Interviewer: The starting design is a 90-residue minibinder: QKKEEEEKINARLIRLVVIIALREISMRKKILKDNGMLSPKKEEEFDEEEKEALNDIIEEFGIDPEDQEDFYKNMKEAKKIIEEAFEKKQ

Its target is an acyl carrier protein from Bacillales: MAYKIFKEGDWMNIEDIESKLREIMSKTVELEVSIYNVEKEKNLFSIGMDSMDCIKVIVAIENEFQIEFDDGDIVEHFESLQSISKYVVTKKNI

Modelled complex:
Amino acid sequence: MAYKIFKEGDWMNIEDIESKLREIMSKTVELEVSIYNVEKEKNLFSIGMDSMDCIKVIVAIENEFQIEFDDGDIVEHFESLQSISKYVVTKKNI
Amino acid sequence: QKKEEEEKINARLIRLVVIIALREISMRKKILKDNGMLSPKKEEEFDEEEKEALNDIIEEFGIDPEDQEDFYKNMKEAKKIIEEAFEKKQ
């Protein structure tokens, strides 16, 4: 059950953020599998995302959502579409 | 204006490159430690690899000698944060 917490134009739910993340990654990195077919819990490093890809994606996420990953947060949260989406929600909504 | 924005982008990029490199090294070190294979000699090899990675970054981004002391200080802090994050995952 998705809990909607948005005013028009300012808020995004986690599903919208996940969809945007897939769009960002499809434009930023080339993976052997389509990011649109990757399960949200799947570890992105297990499907071929390397260090340079990770850097490009982080920069793109920061620019798109106007956030900044703290150093420890990269270690703890940059693993899957789901973990990144939850992190972005936390940074944007509160 | 453009110069100031470009400097912020470069500084952020440098930090990300360092964080990702240190995370990769720390992950490999943790794997060996968890399997009982982290000897003092292997630890020294990881320390040397870290130094080489940081020197490569300094060279690639052209970090001036007057900024290098602050660079190493910030990277030591970042390394501590990364290692603490891996310890909490146990």

How does the binder sit?

Designer: Its helix 1 lays L16, V17, I19 and I20 against a largely hydrophobic target patch including I55, I58 and I74. Binder R12 pairs with target E62 and E68, and binder R15 with target D71. Helix 3 covers target V75. All structures and outcomes here are computed predictions, untested by experiment.

Interviewer: The first trial makes L16→R in binder helix 1 and K41→E in helix 2. What happens?

Designer: It ranks about the same, so the start stays. Arginine keeps leucine's contact with target I55, trades I58 for I74, and reaches E62 and the F69 backbone. Losses elsewhere may offset that. Position 41 stays off the interface.

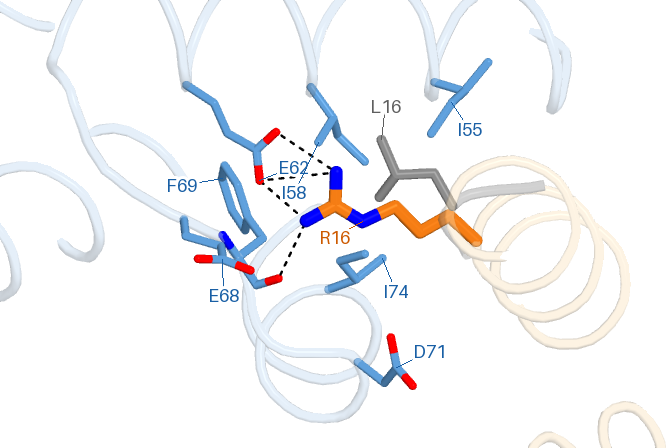
L16→R near target I55, E62 and F69, with the old side chain gray, the new one orange and target residues blue. Here and below, any dashes link polar atoms that lie close in one sampled model; the description keeps to bonds found in a majority of the models.

Interviewer: What about I19→K in helix 1 with A78→F in helix 3?

Designer: It ranks far worse, with no reliable placement for the binder. I19 lies against target D71 and I74, while binder A78 only grazes D71. Added charge or bulk may not fit there.

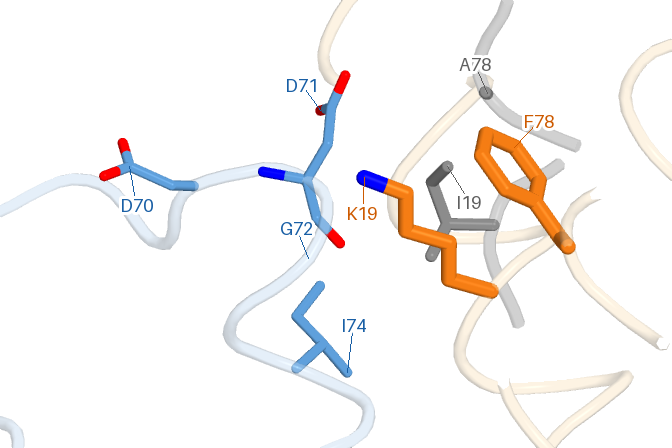
I19→K and A78→F near target D71 and I74.

Interviewer: And E77→R with A85→E, both in helix 3?

Designer: The predicted effect is positive, making this the best design so far. Position 77, previously out of contact, forms a salt bridge with target D71, suiting this acidic surface. Glutamate 85 keeps alanine's contact with target V75, though it approaches the like-charged E76. Neither mutation can be credited alone.

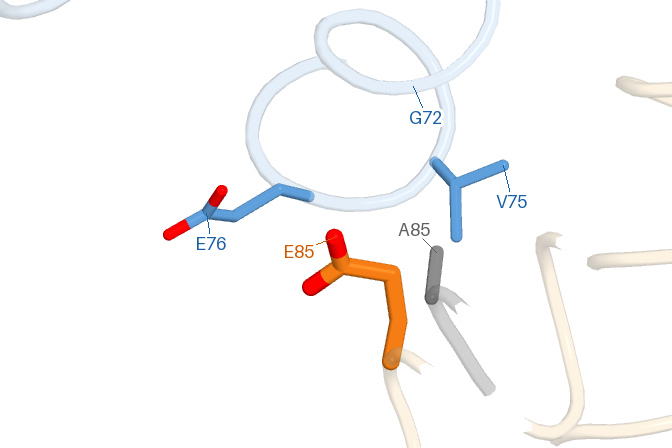
A85→E near target V75 and E76.

Interviewer: On that design, how do L16→Y and V17→R fare in helix 1?

Designer: They underperform in silico. Tyrosine gives up target I55 for I58 and hydrogen bonds to E62 and the F69 backbone, while binder R12 loses its own bond to that backbone, suggesting competition. Arginine 17 touches target S51 and I55, as valine does.

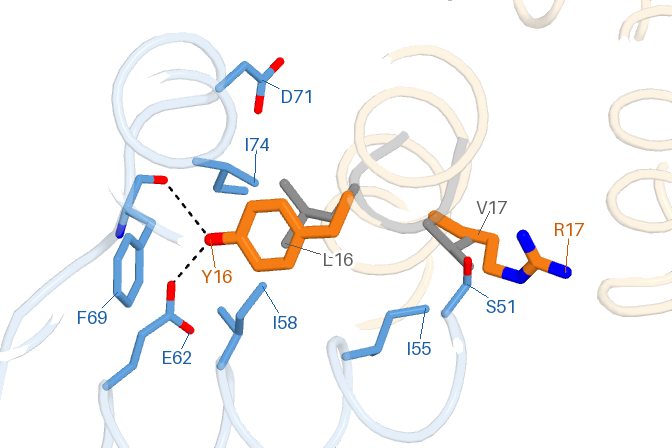
L16→Y and V17→R near target I55, E62 and F69.

Interviewer: What do I81→M and K89→R do in helix 3?

Designer: They outperform the best design so far in silico, and both carry forward. Flexible methionine extends isoleucine's contact with target V75 to D71. Where lysine has no lasting contact, arginine pairs with target E79 and hydrogen bonds to the E76 backbone.

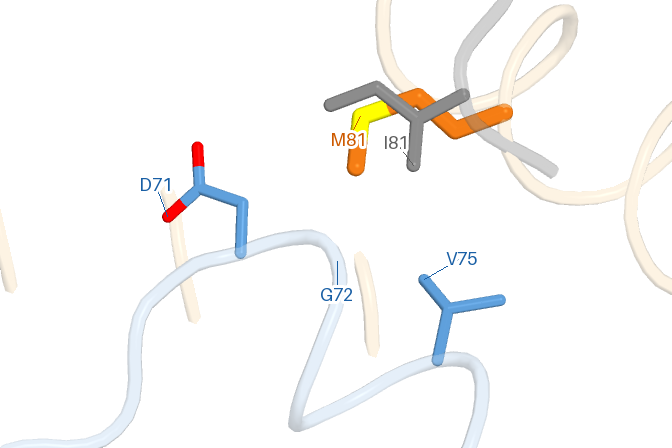
I81→M near target D71 and V75.

Interviewer: How about R12→Q with L13→I in helix 1?

Designer: The predicted effect is strongly negative, leaving the binder's position uncertain. Neutral glutamine cannot reproduce arginine's salt bridges to target E62 and E68. Since L13 only brushes target I55 and V59, the lost charge is the likelier cause.

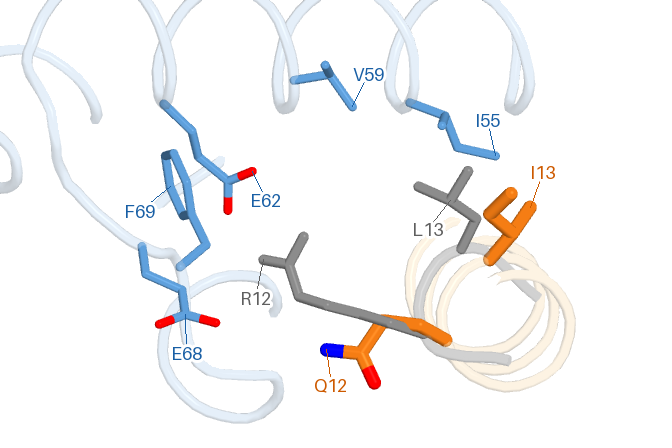
R12→Q and L13→I near target I55, E62 and E68.

Interviewer: And R15→H with R23→I, in the same helix?

Designer: That ranks worse. Histidine replaces the salt bridge to target D71 with a hydrogen bond. Isoleucine touches target F45, I74 and V75 but forfeits arginine's bonds to E79 and the V75 backbone. Either loss could matter.

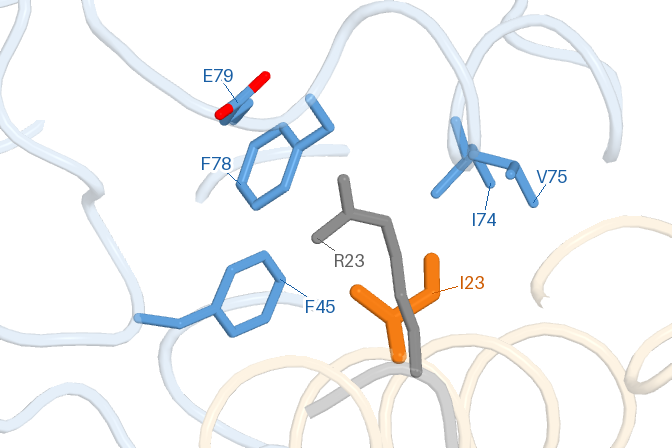
R23→I near target F45, I74, V75 and E79.

Interviewer: What comes of V17→Y with I19→K in helix 1?

Designer: It underperforms badly in silico, and no dependable complex emerges. Valine rests on target S51 and I55, isoleucine on D71. Lysine 19 has now accompanied this result with different partners, so it probably fits poorly despite the nearby acid.

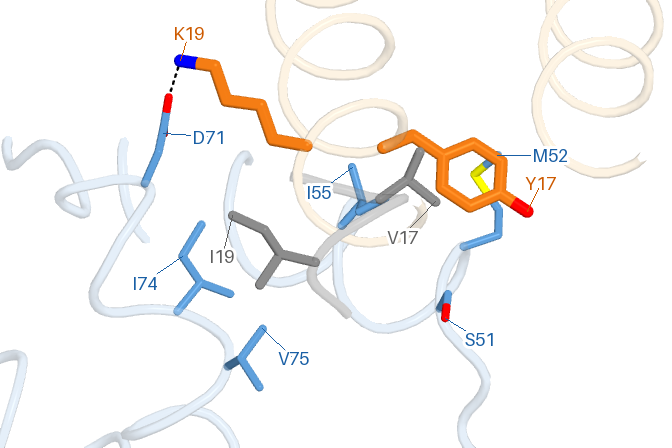
V17→Y and I19→K near target S51, I55 and D71.

Interviewer: And I20→W with R23→M, also in helix 1?

Designer: The predicted effect is negative. I20 nestles among target F45, S51, C54, I55 and I74. Tryptophan reaches M49 but loses I55 and I74, perhaps because it is too large. Methionine 23 touches target F45 and V75 without arginine's polar bonds.

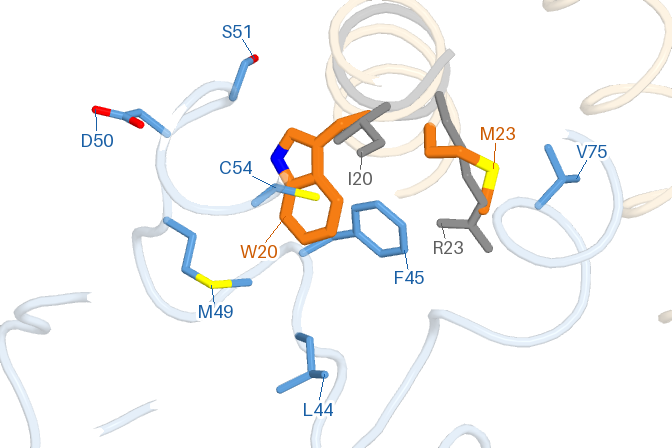
I20→W and R23→M near target F45, M49, C54 and V75.

Interviewer: What about L13→W in helix 1 and E60→W in helix 2?

Designer: The pair ranks worse. Tryptophan 13 skims target I55, much as leucine does, and tryptophan 60 weakens glutamate's contact with target M52. The large rings find little to grip, and binder R12, V17 and I20 shed contacts.

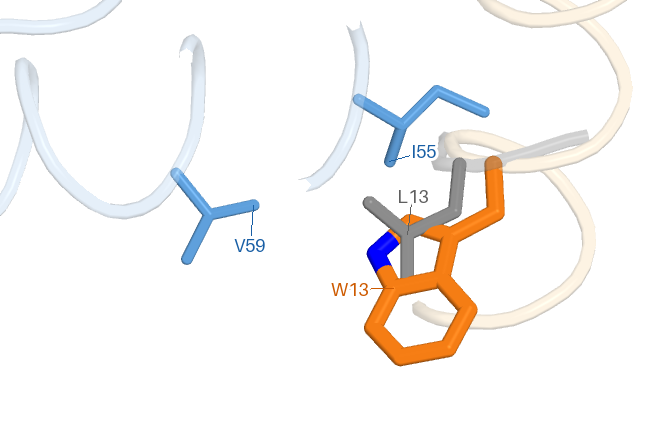
L13→W near target I55 and V59.

Interviewer: How do R23→Q in helix 1 and E85→G in helix 3 compare?

Designer: They underperform in silico. Glutamine keeps the bond to the target's V75 backbone but loses the E79 salt bridge. Glycine removes the like-charge pairing with target E76, but also the packing against V75 and E76, and it may loosen the helix.

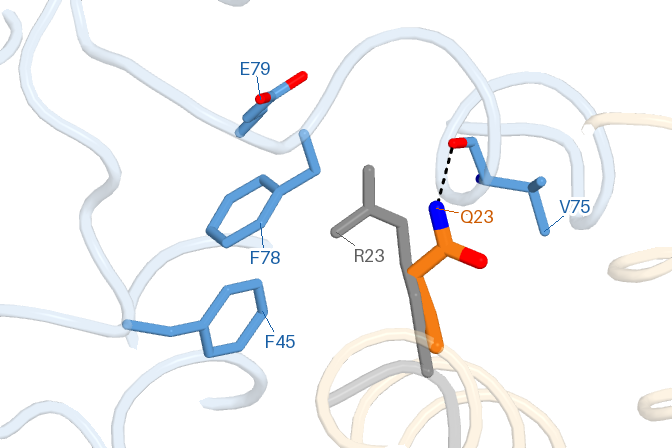
R23→Q near target V75 and E79.

Interviewer: And R77→N with K88→A in helix 3?

Designer: The predicted effect is neutral, so neither is kept. Position 88 is off the interface either way. Asparagine drops the salt bridge to target D71, which suggests that bridge is dispensable, perhaps because binder R15 also pairs there.

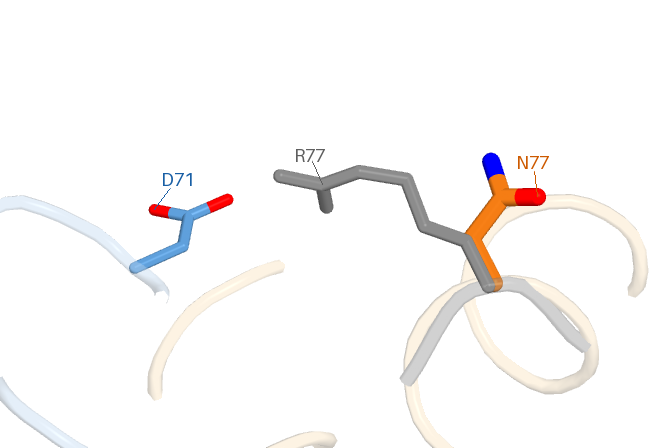
R77→N near target D71.

Interviewer: What happens with R23→M and M27→Y in helix 1?

Designer: This ranks better and becomes the best design so far. Methionine 23 trades arginine's polar bonds for a hydrophobic fit against target F45, I74 and V75. Position 27, previously out of contact, now sets a ring against F45 and hydrogen bonds to E79. Tyrosine may take over the acid that arginine releases, which could explain why R23→M fares differently here than beside I20→W.

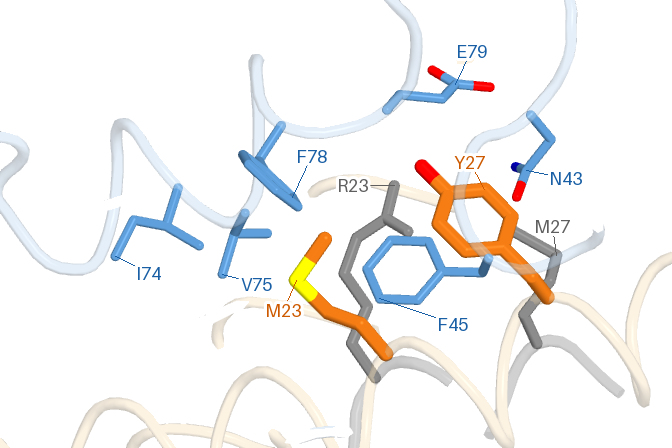
R23→M and M27→Y near target F45, I74, V75 and E79.

Interviewer: From there, what do V17→A and I20→T do in helix 1?

Designer: The ranking hardly moves, and they are not adopted. Alanine keeps only a faint touch on target I55. Threonine loses target F45, I58 and F78 but gains I55 and a hydrogen bond to the S51 backbone. Binder M23 picks up F78, possibly compensating.

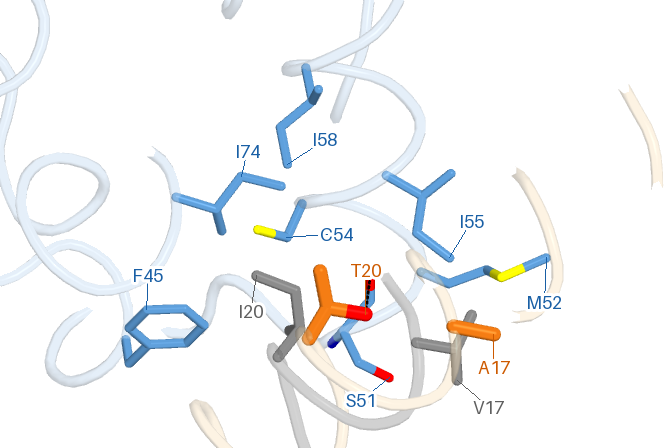
V17→A and I20→T near target S51, C54 and I55.

Interviewer: And R12→K in helix 1 with R89→Y in helix 3?

Designer: The predicted effect is strongly negative. Lysine keeps the salt bridge to target E62 but loses the F69 backbone bond. Tyrosine loses arginine's hold on target E79 and the E76 backbone. Weakening both ends of the interface together plausibly explains the drop.

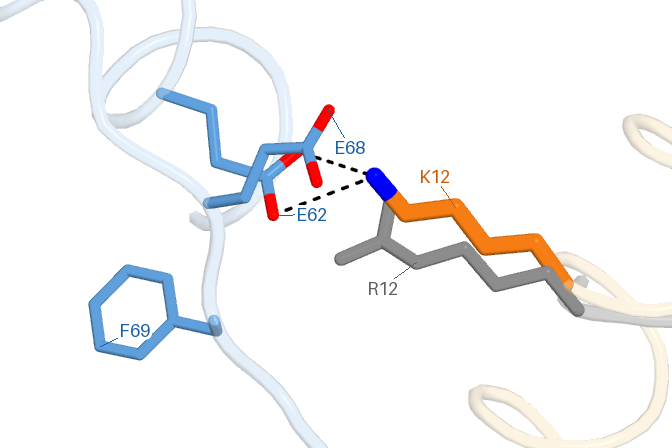
R12→K near target E62 and F69.

Interviewer: What about I19→W in helix 1 with E85→M in helix 3?

Designer: It ranks far worse, with no trustworthy docking. I19 lies against target D71, and binder E85 against V75 and E76. Crowding at 19 would fit the lysine results, although methionine 85 could contribute.

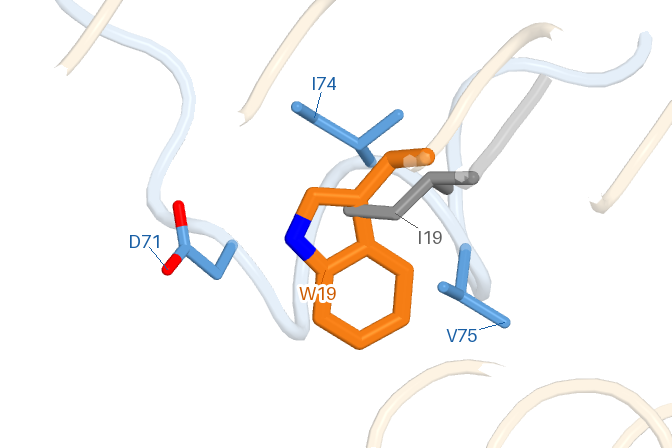
I19→W near target D71, I74 and V75.

Interviewer: Which design is best overall?

Designer: The one combining R23→M, M27→Y, E77→R, I81→M, A85→E and K89→R. It ranks far better than the start, with a confidently predicted interface: QKKEEEEKINARLIRLVVIIALMEISYRKKILKDNGMLSPKKEEEFDEEEKEALNDIIEEFGIDPEDQEDFYKNMKRAKKMIEEEFEKRQ

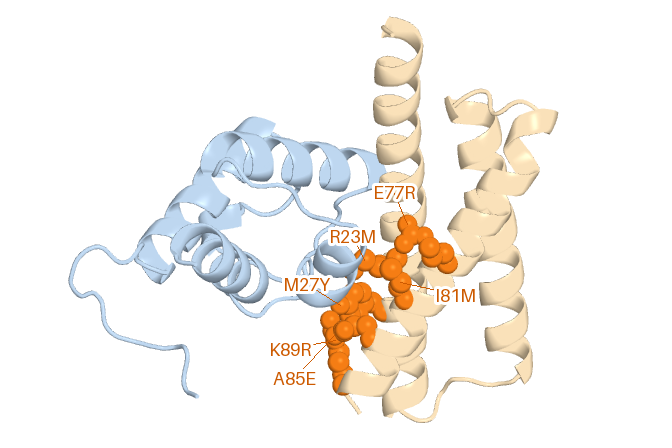
The final complex, with the target pale blue, the binder pale orange and side chains differing from the start as orange spheres.

Interviewer: So what does this target want from a binder?

Designer: The predictions favor a hydrophobic center with partners for the surrounding acids. Binder L16, I19, I20 and M23 cover the region around target F45, I55, I74 and V75, with M81 and I82 also against V75. Y27 adds a ring beside target F45 and a hydrogen bond to E79. They favor arginine at binder 12, 15 and 89, facing target E62, D71 and E79, with 12 and 89 also bonding to backbone. Binder 77 seems flexible, and smaller residues at 17 and 20 are tolerated together.

Since mutations come in pairs, the cautions are inferences: avoid replacing R12, putting lysine or tryptophan at 19, adding large rings at 13, 16, 17 or 20, or removing R23 without another partner for target E79.